Engineer: A tryptophan sits among the greasy strand residues of this site, on a porin domain-containing protein. How does our minibinder meet it?

Target: MKLHPVLLSIPVVTLTLLAAPSQAQTAPSQPNYSAYNYLGIGINDHDNGDSLVLEGSYAFKAPYFVSGYYRNFDNDAGGSSDAFNIKLGRYFWLNNGLTADFGVRAGHVDFGPVDSNFYGVEGNLRQRINQFEIYGGIGWIDYTDGGSDNQYQVGVNYYLDTNLSIGVGYQDSEYGDGFRFRGSYHF

Starting binder: EDEFDRALDKIYASAVAAVAAKLSPDMSEEVRAVLRSGNEEEILKLLASKNGPQYQLLIVAFITEAEQ

Analyst: All structures and binding effects here come from computation, not measurement. On the binder's first helix, Leu23 rests against that tryptophan, target Trp140, while Tyr12 and Asp9 engage target Tyr64. The fourth helix covers target Phe102. This design is our first template.

Engineer: What does Leu44→Ala/Ala66→Ser do? Neither position, in helices three and four, keeps a target contact.

Analyst: Predicted binding is improved, and this becomes the template. The new residues make no lasting contact either, but the binder shifts: its Val16 reaches target Phe102 and its Leu23 adds target Gly120 and Val121, while losses include its Glu1 salt bridge to target Lys61. The benefit seems indirect, and neither change can be singled out.

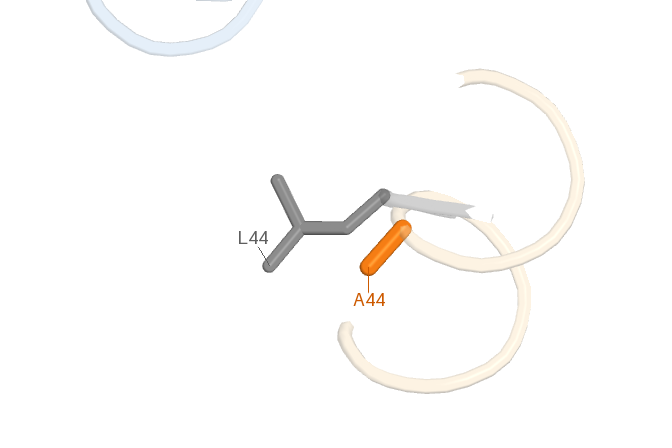
Leu44→Ala, with the old binder laid onto the new pose, the old side chain gray and the new orange; target residues, blue in close-ups, are too distant to appear. These views use one predicted model apiece and draw its polar contacts as dashes; some don't hold up in repeat predictions, and the text doesn't count them.

Engineer: And Glu1→Asp/Tyr12→Ile? Glu1 now has no steady partner. Tyr12 lies against target Tyr64, Leu88, Gly89 and Arg90 and hydrogen-bonds to the Phe102 backbone.

Analyst: That is expected to be a much weaker binder, with no reliable placement. Isoleucine lacks tyrosine's reach and hydroxyl, which may explain the loss.

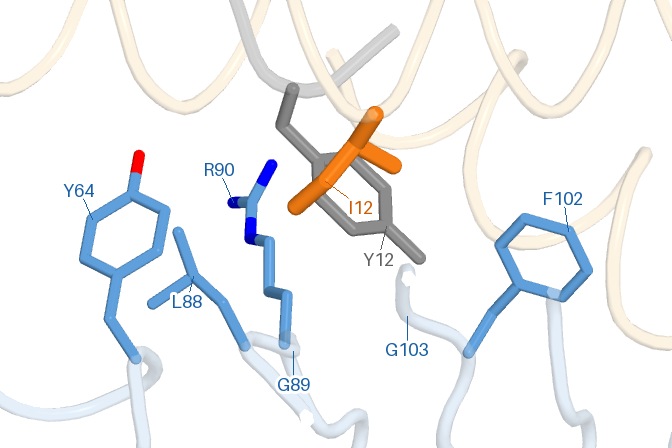
Tyr12→Ile beside target Tyr64, Leu88, Arg90 and Phe102.

Engineer: What about Tyr12→Ile/Val60→Met? It replaces the same tyrosine, along with a helix-four valine touching target Phe102.

Analyst: Predicted binding is sharply reduced, and the pose is again uncertain. The shared tyrosine change is the likeliest cause.

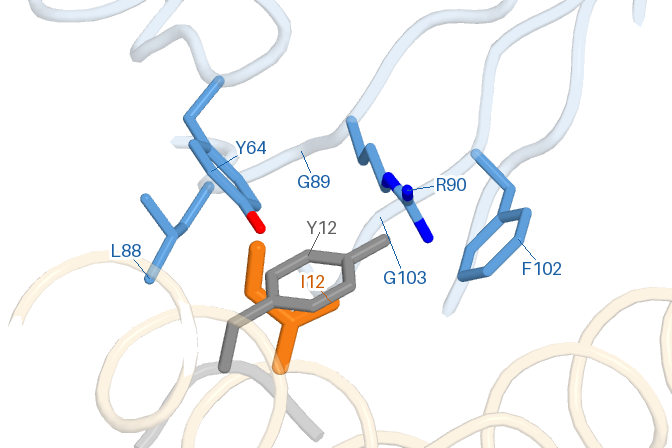
Tyr12→Ile with target Tyr64, Gly89, Arg90 and Phe102.

Engineer: How does Phe4→Glu/Leu23→Arg/Pro53→Ile fare? Phe4 has no stable contact, Leu23 nestles against target residues 119–121 and 140–142, and Pro53 grazes target Ile138.

Analyst: It is predicted to destabilize the complex greatly, leaving no dependable pose. Putting a charge into leucine's largely nonpolar seat is plausibly costly, though the three changes aren't separated.

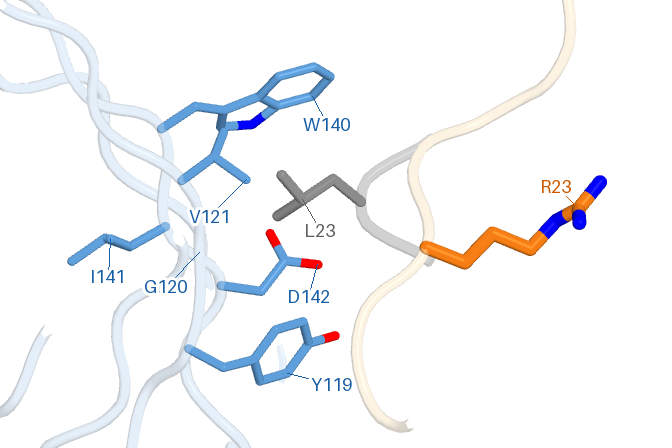
Leu23→Arg, laid onto the earlier pose, near target Tyr119, Val121, Trp140 and Asp142.

Engineer: Take Glu1→Asp/Val19→Ile. Glu1 is unengaged, and Val19, on helix one, touches target Val104 and Gly120.

Analyst: This pair is expected to hurt. Asp1 brushes target Lys61, and Ile19 meets target Val104 and Tyr119. The binder moves, gaining some contacts but giving up those its Val16 and Leu23 acquired in the first round. Perhaps the extra bulk keeps the helix from seating closely.

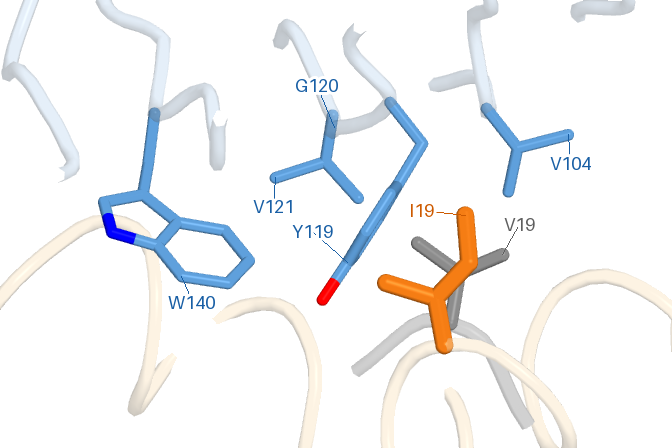
Val19→Ile among target Val104, Tyr119, Gly120 and Val121.

Engineer: What happens with Asp9→Thr/Lys22→Ile/Glu67→Asp? Asp9 hydrogen-bonds to target Tyr64, Lys22 leans on target Tyr119, and Glu67 has no regular partner.

Analyst: The round is predicted to be very harmful, and no clear pose emerges. It may disrupt both tyrosine contacts, and beta-branched threonine and isoleucine may also suit the helix less well.

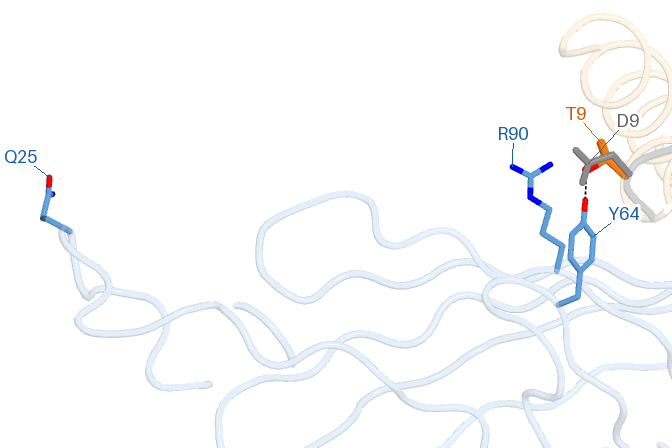
Asp9→Thr near target Gln25, Tyr64 and Arg90.

Engineer: And Leu23→Arg/Ser24→Phe? Both the leucine and the loop serine after it touch target Trp140.

Analyst: Predicted binding falls steeply, with no trustworthy placement. Arginine is again a suspect, although phenylalanine could also crowd the tryptophan.

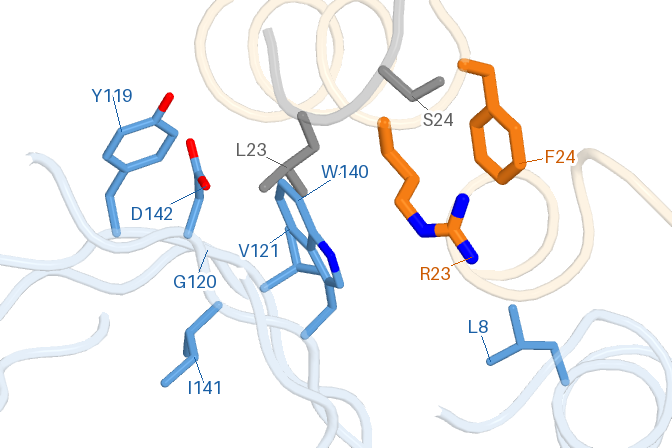
Leu23→Arg/Ser24→Phe beside target Leu8, Tyr119, Trp140 and Asp142.

Engineer: What of Pro53→Ile/Val60→Met/Thr64→Ile, all on helix four? Pro53 skims target Ile138, Val60 touches target Phe102, and Thr64 makes no lasting contact.

Analyst: Together they are predicted to stabilize the complex, and all three enter the template. Ile53 settles against target Ile138, Met60 spans target Leu18 and Phe102, and Ile64 meets target Phe92 and Phe102. Larger nonpolar side chains probably cover this greasy surface better, though no single change earns the credit. Ile53 and Met60 also look less likely to have caused the earlier losses.

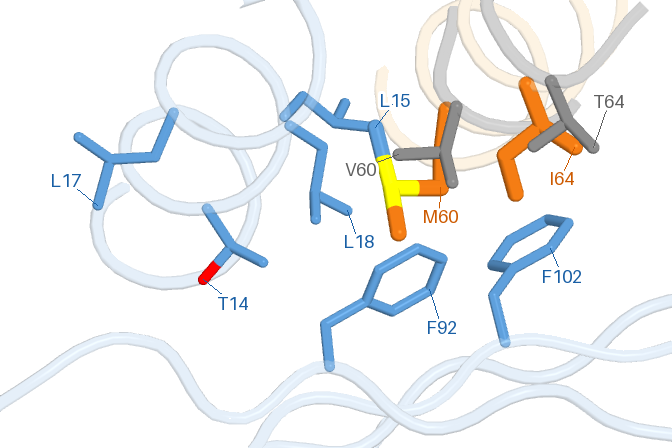
Val60→Met/Thr64→Ile with target Leu15, Leu18, Phe92 and Phe102.

Engineer: On that template, how about Phe4→Glu/Leu23→Arg/Glu67→Met? Phe4 now rests on target Lys61, Leu23 keeps its seat by target Trp140, and Glu67 just reaches target Leu18.

Analyst: This is expected to be a far weaker binder. Glu4 only brushes target Lys61, while Met67 lies against target Leu18. Arg23 hydrogen-bonds to the backbone of target Tyr119, Trp140 and Ile141, but lacks leucine's packing against target residues 119–121. The new bonds apparently cannot make up for lost nonpolar fit.

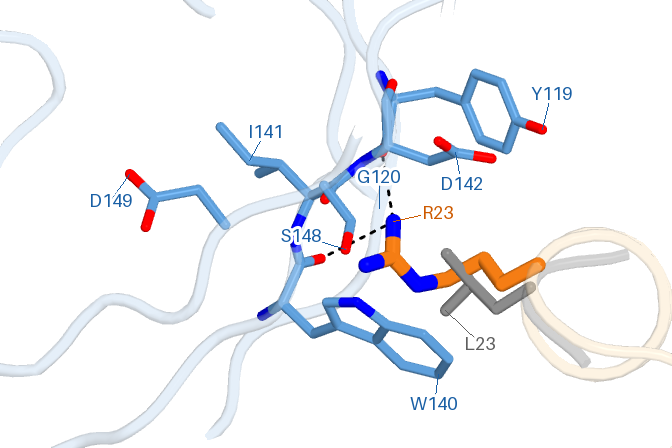
Leu23→Arg among target Tyr119, Trp140, Ile141 and Asp142.

Engineer: Consider Tyr12→Leu/Leu23→Lys/Met60→Val. The old residues' target partners include Tyr64, Trp140 and Leu18, respectively.

Analyst: It is expected to hurt badly, and the binder cannot be placed with confidence. Removing the ring, adding a charge and shortening the methionine could each contribute.

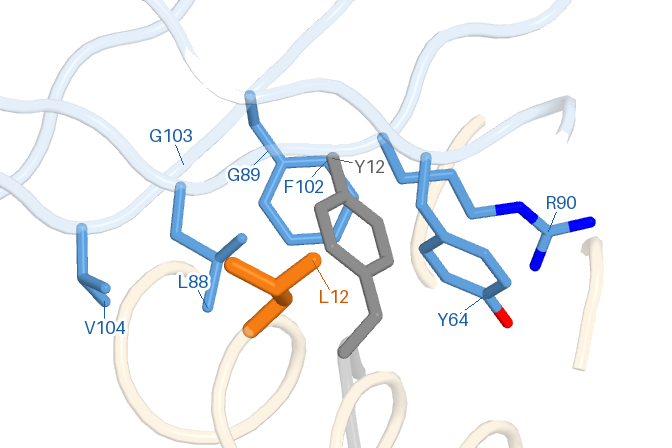
Tyr12→Leu near target Tyr64, Arg90, Phe102 and Val104.

Engineer: And Tyr12→Glu/Leu23→Lys, where the old side chains lie against target Arg90 and Asp142, among others?

Analyst: Predicted binding is greatly reduced, without a credible pose. Opposite charges are nearby, but these positions seem to need close packing more than a potential salt bridge.

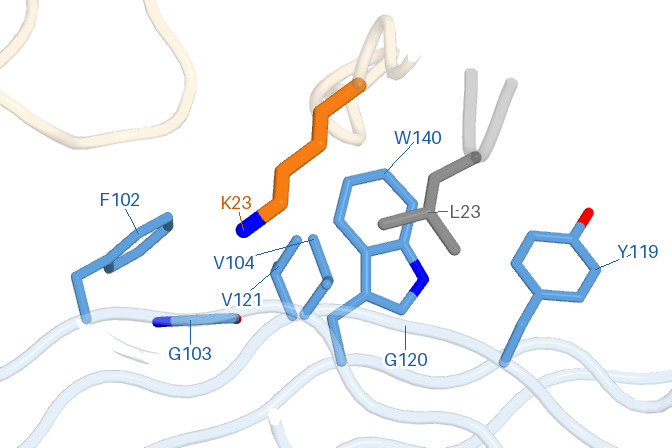
Leu23→Lys, laid onto the earlier pose, with target Val104, Tyr119, Val121 and Trp140.

Engineer: What does Asp2→Glu/Val19→Ile/Leu23→Arg give? Asp2 has no steady partner, Val19 touches target Val104, Gly120 and Val121, and Leu23 shares the latter two.

Analyst: The combination is predicted to be strongly destabilizing, and its placement is unresolved. Ile19 and Arg23 each appeared in earlier setbacks, so bulk and charge over this patch are reasonable suspects.

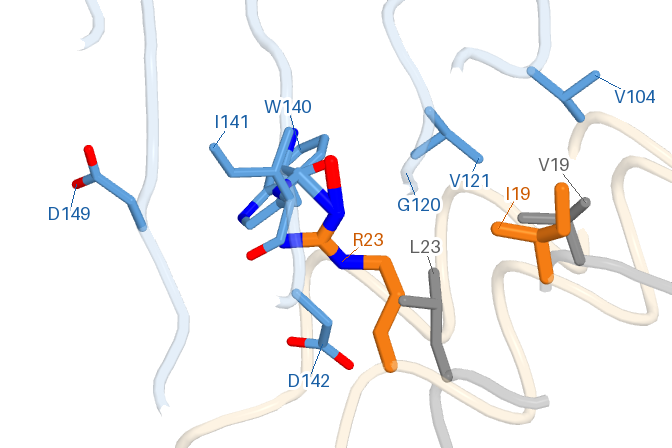
Val19→Ile/Leu23→Arg beside target Val104, Gly120, Val121 and Trp140.

Engineer: How about Leu8→Val/Tyr12→Glu/Lys22→Phe? Binder Leu8 contacts target Phe60, Lys61 and Tyr64, Tyr12 bonds to the target's Phe102 backbone, and Lys22 touches target Tyr119.

Analyst: A much weaker binder is expected, with no reliable pose. Losing Tyr12 fits the earlier pattern, though the shorter valine or the new ring may also matter.

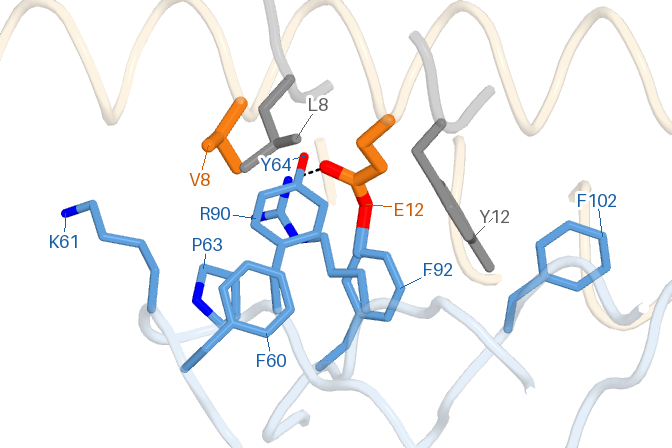
Leu8→Val/Tyr12→Glu with target Phe60, Lys61, Tyr64, Arg90 and Phe102.

Engineer: And Val16→Gly/Ala20→Leu, within helix one? Val16 rests on target Phe102 and Val104, and Ala20 lightly touches target Val121.

Analyst: They are predicted to be very harmful, leaving the pose uncertain. Glycine removes a packing side chain and may loosen the helix, while leucine may not fit alanine's space.

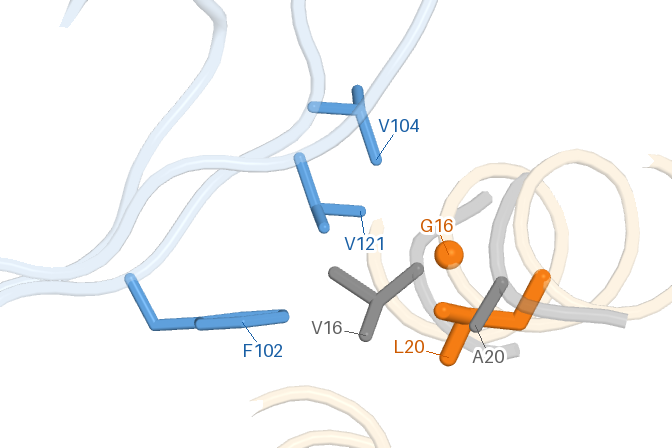
Val16→Gly/Ala20→Leu near target Phe102, Val104 and Val121.

Engineer: What about Asp9→Ala/Tyr12→Phe/Glu67→Gln? Asp9 hydrogen-bonds to target Tyr64, Tyr12 to the target's Phe102 backbone, and Glu67 grazes target Leu18.

Analyst: Predicted binding drops sharply, and no convincing pose remains. The ring is kept, but neither alanine nor phenylalanine can make those side-chain hydrogen bonds, suggesting that at least one bond matters.

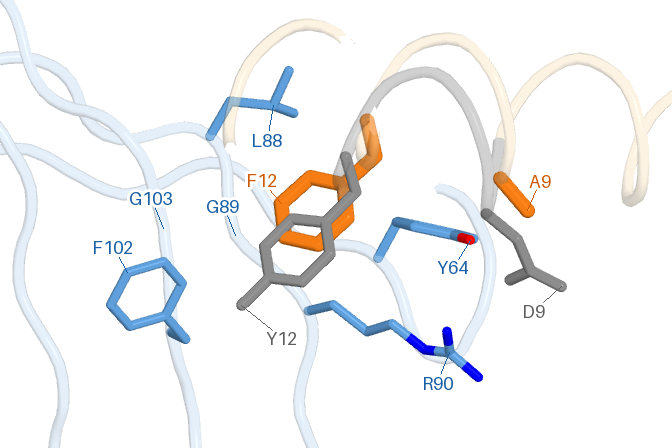
Asp9→Ala/Tyr12→Phe beside target Tyr64, Arg90 and Phe102.

Engineer: Which design comes out best overall?

Analyst: The one carrying Leu44→Ala/Pro53→Ile/Val60→Met/Thr64→Ile/Ala66→Ser. It is expected to be a much stronger binder than the start, and its interface is modelled with confidence.

Final binder: EDEFDRALDKIYASAVAAVAAKLSPDMSEEVRAVLRSGNEEEIAKLLASKNGIQYQLLIMAFIIESEQ

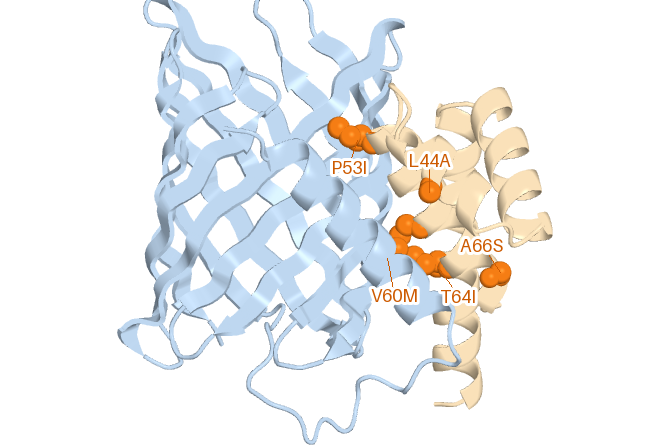
The whole final complex, with the target pale blue, the binder pale orange and side chains that differ from the start as orange spheres.

Engineer: So what does this target want?

Analyst: The predictions favor two helices laying nonpolar side chains over its surface, with a few well-placed hydrogen bonds. On binder helix one, that means Tyr12 bonding to the target's Phe102 backbone, Asp9 bonding to target Tyr64, compact Val16 and Val19 over target Val104, and Leu23 beside target Trp140. On helix four, they favor larger hydrophobic residues: Ile53, Leu57, Met60 and Ile64 together cover target Ile138, Phe102, Leu18 and Phe92.

They disfavor replacing binder Tyr12, putting a positive charge at 23, adding bulk at 19 or 20, and placing glycine at 16. Every round combines changes, so these preferences are inferences, best supported at positions 12 and 23.